# Reading a designed interface on a bacterial esterase, swap by swap

## The starting design

The target is a lysophospholipase L1-like esterase from Bacteria, and the sequence shown may be one domain of it. The binder is a 64-residue minibinder. Nothing here was tested in the laboratory: the structures, and every effect on binding, are a model's predictions.

Target sequence: MTRIMPIGDSITEGGSTFVTYRVPLAEKLAKAGYQAEFVGSRQSFGLRHEGYGGKNAEFLAATVPANFQKFPAEVVLIHAGHNHFVEEKPVAGILAATESLITALRTIDPKVVVLLAQVIPAGKLPKYAYIPELNVGLAALAKRLKVIGVDQATGFDWHTDTIADHVHPNAQGAEKLALRWFDALQRVVERR

Starting binder sequence: MSKEEEEKIDEFYDEYYRRQEDGEIKSEEDAIKFNREYFGGFPPKTQKYMLEILEFFLEEFRKR

Here is the predicted structure of the unmutated complex.
């Protein structure tokens, strides 16, 4: 049984008007015969997680490590970087917080497998105009820390893959996220 | 921006997209009128940001 901790914000947690990638991902894992379960301090859609709607990477770095100790996982999925405005110039802070988070998890469990996403693009421009620069940084961070990078951004179109707010995934967007996580997880999750 | 102003800017985006979806905003002129409806309710620093938002709204019409 492989324990997977999904870490992030509302895109991980889901909401009353949108689903999370965790639902179609769980379906894909079960259908393919993987012995996997989601873990975390929170639960939504019947699936545990470590997603915090409205929170940023700095919050995750401060909060998640203690919960990782309580709810250990062999694999973590990190999708974080939203919930800033471009005028904050948030890229450096997000990258520093993400590195701090990963370092803390590896201190608790040196064997943890980390999948680090380049995050989905969003509308509400220019609010989220920093995301392309952030994603360049997240790809580089994954390589430098020798964790598994997962490109959730390429092929995600906020015009068609989000609900009316142009930020949170609709069913099509959640499916795209789930597929990319699933493809990456097949190399690290034990079958049957 | 303050937390309160950030929330108001998010509501501004959400209302714009709702009006677009409902067919109330169909042109650059409509987007300009919408921006002006909200403009005076914000301090000058945030008003500058609202003009930047408007430029992105107008750019989306050019892509159609």
């Amino acid at each position: 049984m492989t324990r997977i901790m999904p870490i992030g914000d509302s895109i991980t947690e889901g909401g009353s008007t949108f689903v999370t990638y965790r639902v179609p991902l769980a379906e894909k894992l079960a259908k393919a015969g993987y012995q996997a379960e989601f873990v975390g301090s929170r639960q939504s859609f019947g699936l545990r997680h470590e997603g915090y709607g409205g929170k940023n990477a700095e919050f995750l770095a401060a909060t998640v490590p203690a919960n990782f100790q309580k709810f250990p996982a062999e694999v973590v999925l990190i999708h974080a970087g939203h919930n800033h405005f471009v005028e904050e110039k948030p890229v450096a802070g997000i990258l520093a917080a993400t590195e701090s988070l990963i370092t803390a998890l590896r201190t608790i469990d040196p064997k943890v497998v980390v999948l680090l996403a380049q995050v989905i693009p969003a509308g509400k421009l220019p609010k989220y105009a920093y995301i392309p620069e952030l994603n360049v940084g997240l790809a580089a961070l994954a390589k430098r820390l020798k964790v598994i990078g997962v490109d959730q951004a390429t092929g995600f179109d906020w015009h068609t893959d989000t609900i009316a707010d142009h930020v949170h995934p609709n069913a099509q967007g959640a499916e795209k996220l789930a597929l990319r996580w699933f493809d990456a997880l097949q190399r690290v999750v034990e079958r049957r | 921006m303050s937390k309160e102003e950030e929330e108001k800017i998010d509501e501004f985006y959400d209302e714009y997209y709702r009006r677009q979806e409902d067919g109330e905003i169909k042109s650059e002129e409509d987007a300009i009128k919408f921006n002006r409806e909200y403009f005076g309710g914000f301090p000058p620093k945030t008003q500058k940001y609202m003009l930047e938002i408007l430029e992105f709204f107008l750019e989306e019409f050019r892509k159609r």

The starting design is modelled with two of its helices, 1 and 3, against the target. Near the start of the binder, M1, E6 and I9 pack on the target's F85, and E6 also sits close to the target's E88, a like charge. Further along helix 1, D10 and D14 form salt bridges with the target's lysines: D10 with K124 and K127, D14 with K124. Y13 packs on K124, L125 and K127 and hydrogen-bonds to their backbone, while Y17 packs on K124, D165 and H166. On helix 3, Y49 packs on the target's F85 and P126, I53 on P126 and F56 on L125, and E60 hydrogen-bonds to H159.

Each step below changes the parent sequence, meaning the best design so far. Try to guess each outcome before reading the result.

## Step 1: Y49V/F56L

What happens when two helix 3 aromatics become smaller aliphatic residues?

Result: a large predicted loss, so the parent sequence stays. Y49 had packed on the target's F85 and P126 and hydrogen-bonded to the backbone of K127; F56 had packed on L125. The model finds no pose it trusts for the variant, so its new contacts cannot be read. Lost aromatic surface is a likely reason, though the two swaps are not separated.

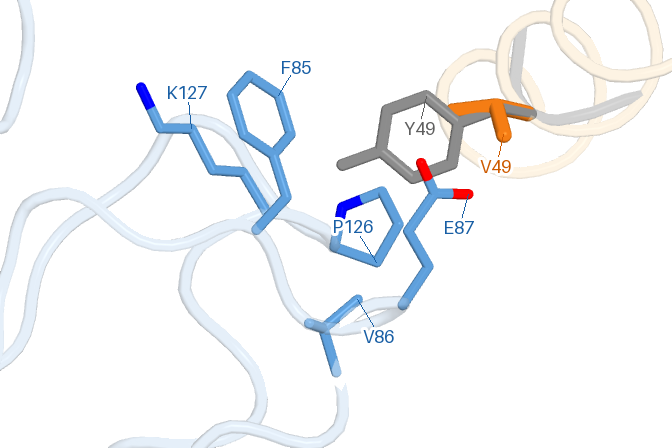
Close-up of Y49V, laid onto the earlier design's pose, with the old side chain gray, the new one orange and the target's F85, V86, E87, P126 and K127 blue. These views use one predicted model apiece and draw its polar contacts as dashes; the text counts only contacts that most of the models share.

## Step 2: D10P/Y13V/D14S/Y17M

Can four helix 1 positions facing the target change together?

Result: binding is predicted to weaken greatly, and the parent sequence is kept. D10 and D14 had supplied salt bridges to the target's lysines, and Y13 and Y17 had packed there and hydrogen-bonded to backbone. No reliable placement comes out. The swaps remove both negative charges, which probably hurts beside K124 and K127, but no single swap can be blamed.

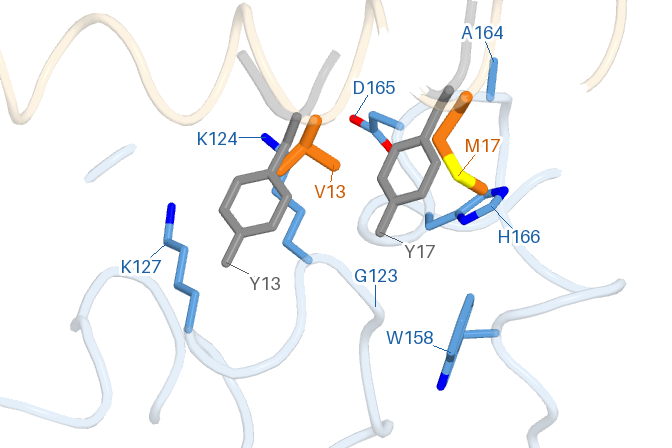
Close-up of Y13V and Y17M, laid onto the earlier design's pose, with the target's G123, K124, K127, W158, A164, D165 and H166.

## Step 3: D10I/Y13W/E52M/I53V

Does a more hydrophobic set of side chains on helices 1 and 3 suit this site?

Result: a large predicted loss; the parent sequence is unchanged. D10 had bridged the target's K124 and K127, Y13 had held K124, L125 and K127, and I53 had packed on P126, which E52 only grazed. The variant's pose is too uncertain to interpret. Isoleucine cannot replace D10's charge, a plausible part of the problem, but four swaps came together.

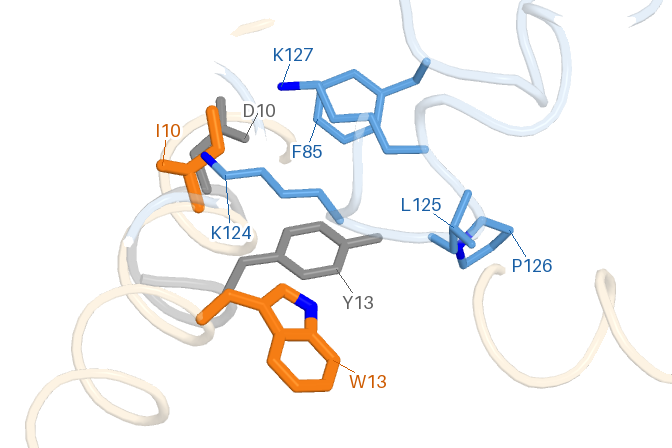
Close-up of Y13W and D10I, laid onto the earlier design's pose, with the target's F85, K124, L125, P126 and K127.

## Step 4: M1I/E6I/I9L/E21W

What if the binder's first residue and three helix 1 positions are all made hydrophobic?

Result: predicted binding falls sharply, and the parent sequence carries on. M1, E6 and I9 had all packed on the target's F85, while E21 made only slight contact with A164. E6I even removes a like charge near the target's E88, yet the model gives no dependable pose. The old contacts do not explain which swap does the damage.

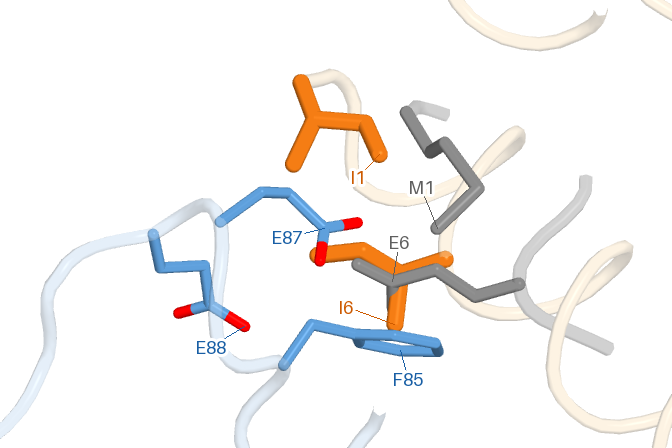
Close-up of E6I and M1I, with the target's F85, E87 and E88.

## Step 5: Y13R/Y17S

Can helix 1 do without these two tyrosines?

Result: this is a large predicted loss, and the parent sequence holds. Y13 had packed on the target's K124, L125 and K127, and Y17 on K124, D165 and H166; both had also hydrogen-bonded to backbone. The variant has no trustworthy pose. Arginine brings positive charge towards two lysines, and serine is small, so either swap could contribute.

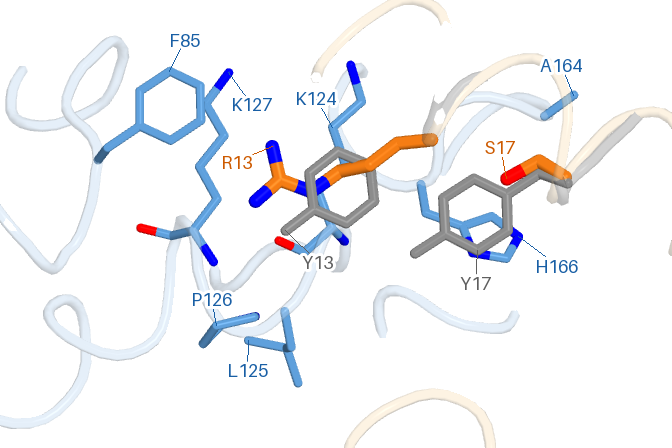
Close-up of Y13R and Y17S, laid onto the earlier design's pose, with the target's F85, K124, L125, P126, K127, A164 and H166.

## Step 6: Y17F/F56H

How does the site respond when Y17 loses its hydroxyl and F56 becomes histidine?

Result: a predicted gain, and this variant becomes the parent sequence. F17 still packs on the target's D165 and H166, but the hydrogen bond to K124's backbone is gone, as is one from Y13. H56 keeps L125 and adds P126. The wider helix 3 contact may help, but the pair was tried together, so neither swap earns sole credit.

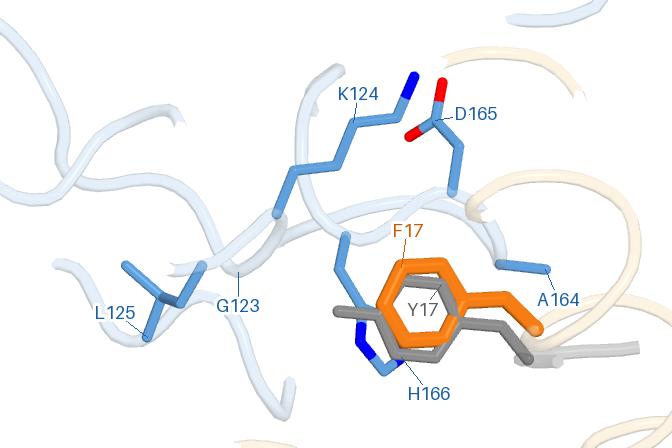
Close-up of Y17F, with the target's G123, K124, L125, A164, D165 and H166.

## Step 7: D10G/E21Q

Can helix 1 give up two acidic side chains?

Result: binding is predicted to weaken greatly, so the parent sequence remains. D10 had formed salt bridges with the target's K124 and K127, and E21 had packed on A164. The model cannot place the variant with confidence. Glycine has no side chain to meet the lysines, which is the likelier cause, though E21Q is not ruled out.

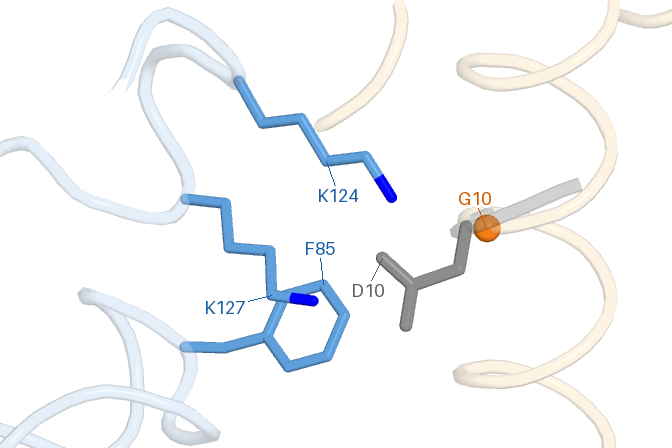
Close-up of D10G, laid onto the earlier design's pose, with the target's F85, K124 and K127.

## Step 8: D10Y/Y13S

Does it work to remove a tyrosine at 13 and place one at 10?

Result: a large predicted loss, with the parent sequence retained. D10 had bridged the target's K124 and K127; Y13 had packed on K124, L125 and K127 and hydrogen-bonded to the backbone of L125 and K127. No credible pose emerges. The new tyrosine lacks D10's charge and the serine lacks Y13's bulk, so both could plausibly matter.

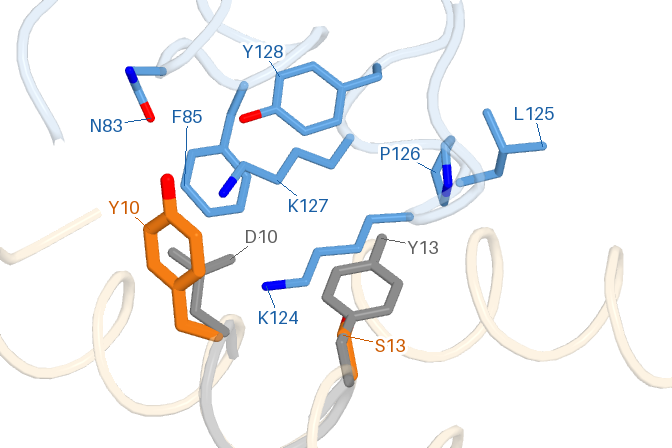
Close-up of D10Y and Y13S, laid onto the earlier design's pose, with the target's N83, F85, K124, L125, P126, K127 and Y128.

## Step 9: E6K/E52M

What does reversing the charge at 6 do, alongside a methionine at 52 on helix 3?

Result: binding is predicted to strengthen, and the variant is the new parent sequence. E6 had sat near the target's E88 with the same charge; K6 forms a salt bridge with E88 and still packs on F85. M52 packs on P126, where E52 had made only marginal contact. Opposite charges probably favor K6, but the two swaps are not isolated.

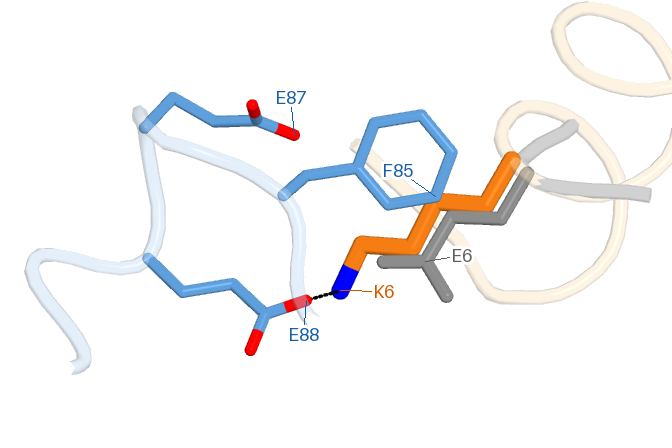
Close-up of E6K, with the target's F85, E87 and E88.

## Step 10: I53V/E60R

Will helix 3 accept a slightly smaller residue at 53 and a reversed charge at 60?

Result: a large predicted loss, and the parent sequence stands. I53 had packed on the target's P126, and E60 on W158 and H159, with a hydrogen bond to H159. Here the binder is modelled in a different pose, with V53 on the target's G46 and R60 in a salt bridge with E37. The new salt bridge does not make up for leaving the original site.

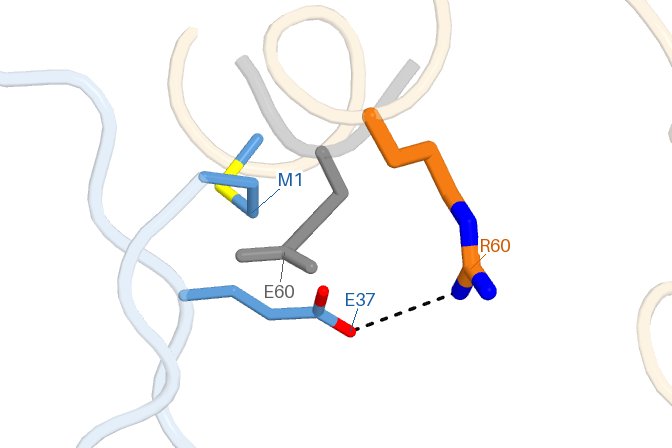
Close-up of E60R, with the old binder laid onto the new pose and the target's M1 and E37.

## Step 11: F17A/E60F

Can one end of the interface lose an aromatic ring while the other gains one?

Result: predicted binding drops by a large margin; the parent sequence does not change. F17 had packed on the target's D165 and H166, and E60 had packed on W158 and H159 and hydrogen-bonded to H159. The pose cannot be trusted. Alanine is too small to replace F17's packing, and phenylalanine's side chain cannot hydrogen-bond as E60's did; which matters more is unknown.

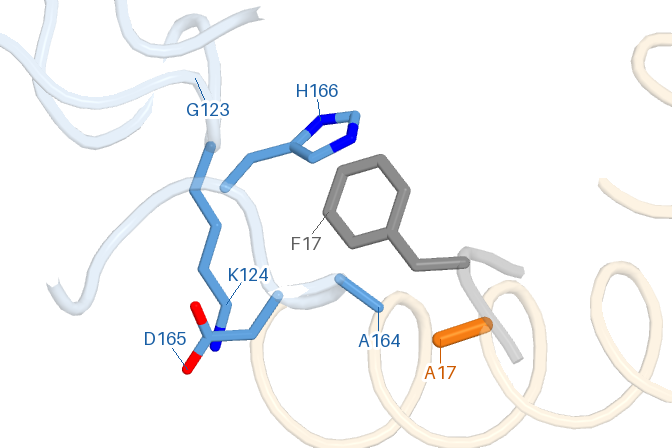
Close-up of F17A, laid onto the earlier design's pose, with the target's G123, K124, A164, D165 and H166.

## Step 12: Y49F/M52W

What do two aromatic side chains, F49 and W52, do on helix 3?

Result: a large predicted gain, and the pair enters the parent sequence. Y49 had packed on the target's F85 and P126 and hydrogen-bonded to K127's backbone. F49 gives up that bond but adds V86 to its packing. W52 packs on V86 and P126, where M52 reached only P126, and K6 gains a salt bridge with E87. Broader aromatic packing is the likely benefit, shared between the swaps.

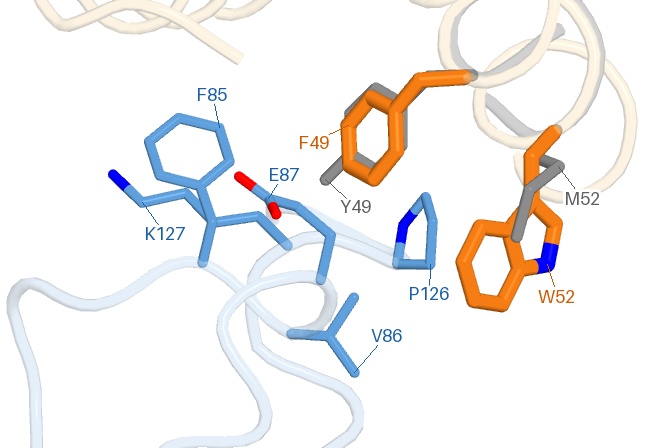
Close-up of Y49F and M52W, with the target's F85, V86, E87, P126 and K127.

## Step 13: M1A/Y13K/W52F/E60R

Can four contact positions change at once, with two of them becoming positive?

Result: binding is predicted to weaken greatly, and the parent sequence is retained. M1 had packed on the target's F85 and E87, Y13 on K124, L125 and K127, W52 on V86 and P126, and E60 had hydrogen-bonded to H159. The variant yields no firm pose. Lysine at 13 probably sits poorly near the target's lysines, but the other swaps may share the blame.

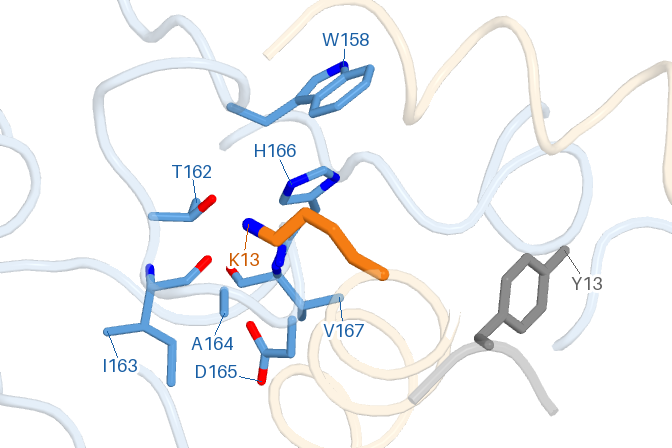
Close-up of Y13K, laid onto the earlier design's pose, with the target's W158, T162, I163, A164, D165, H166 and V167.

## Step 14: F12L/N35V/M50V/F61L

Do swaps away from the interface matter?

Result: a predicted gain, so all four swaps join the parent sequence. None of these positions, spread over helices 1, 2 and 3, has a steady target contact before or after. The contacts therefore do not explain the improvement; an effect within the binder itself is possible but not shown.

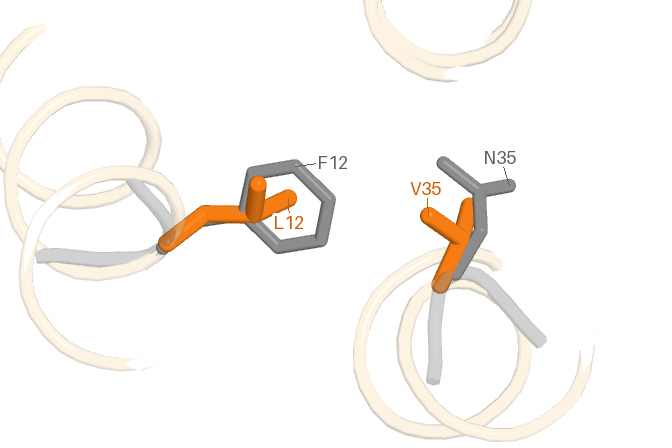
Close-up of F12L and N35V, where no target residue is close enough to be drawn.

## Step 15: M1I/D10E/F17Y/F49M

Are close chemical relatives interchangeable at these contact positions?

Result: a large predicted loss, leaving the parent sequence in place. The pose shifts. I1 loses M1's contacts with the target's F85 and E87; E10 keeps a salt bridge with K127 but not K124, and nears E88, a like charge. Y17 leaves D165 and H166 for K124, L125 and K127, and M49 no longer packs on V86 or P126. Negative charge at 10 is evidently not enough by itself, though the swaps cannot be ranked.

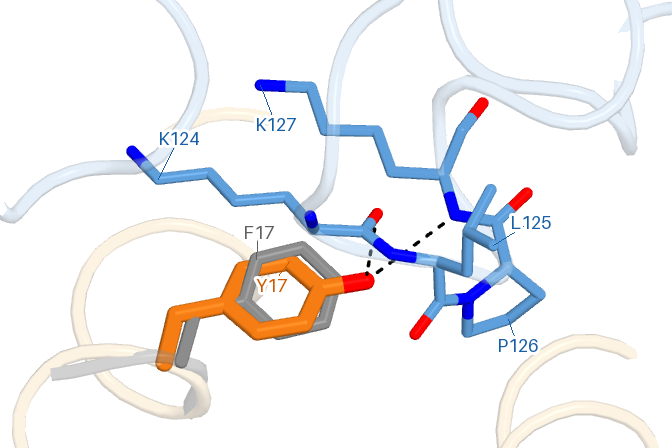
Close-up of F17Y, with the old binder laid onto the new pose and the target's K124, L125, P126 and K127.

## Step 16: D10Q/E21M

Can an uncharged polar residue stand in for D10 while E21 becomes methionine?

Result: predicted binding weakens greatly, and the parent sequence is kept. D10's salt bridges with the target's K124 and K127 disappear, leaving Q10 in faint contact with F85 and K127. M21 packs on D165, but the pose shifts and Y13 trades K124 and L125 for F85 and E87. The missing charge at 10 is a likely contributor.

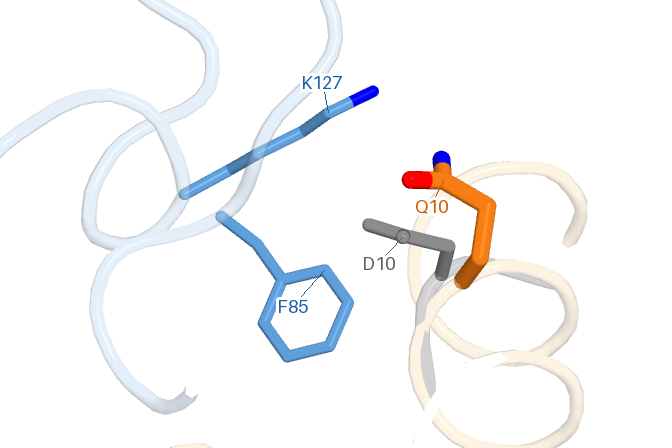
Close-up of D10Q, with the old binder laid onto the new pose and the target's F85 and K127.

## The final design

The best design is the parent sequence left by step 14, with a large predicted gain over the start and a confidently modelled interface.

Final binder sequence: MSKEEKEKIDELYDEYFRRQEDGEIKSEEDAIKFVREYFGGFPPKTQKFVLWILEHFLEELRKR

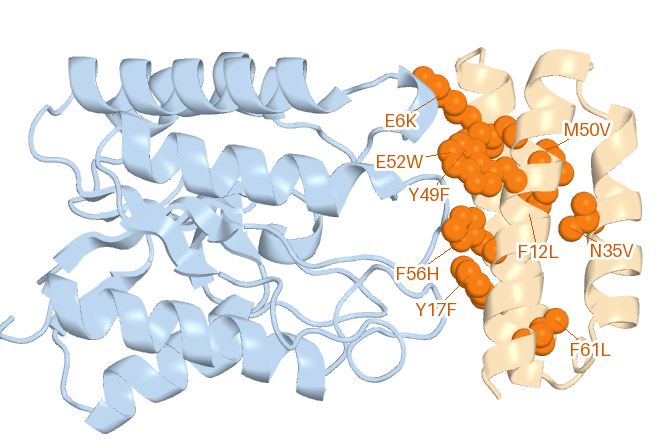
The whole final complex, with the target pale blue, the binder pale orange and the side chains that differ from the start as orange spheres.

## What this target wants from a binder

The predictions favor hydrophobic side chains around the target's F85, V86 and P126: M1, I9, F49, W52 and I53 in the final binder. Aromatics look best at 49 and 52, while valine and methionine at 49 appear only in losing combinations. At 6, lysine suits the neighboring E87 and E88.

Beside the target's K124 and K127, the predictions favor aspartate at 10 and 14 and tyrosine at 13. Every replacement tried at these positions comes with a large predicted loss, even glutamate at 10, but always alongside other swaps. Positive charge at 13 is best avoided.

Phenylalanine at 17 packs on D165 and H166, and the small residues tried there fare badly. Histidine at 56 serves L125 and P126, and glutamate at 60 reaches H159; arginine and phenylalanine at 60 occur only in losing combinations. Finally, step 14 is a reminder that residues with no target contact can still change the prediction.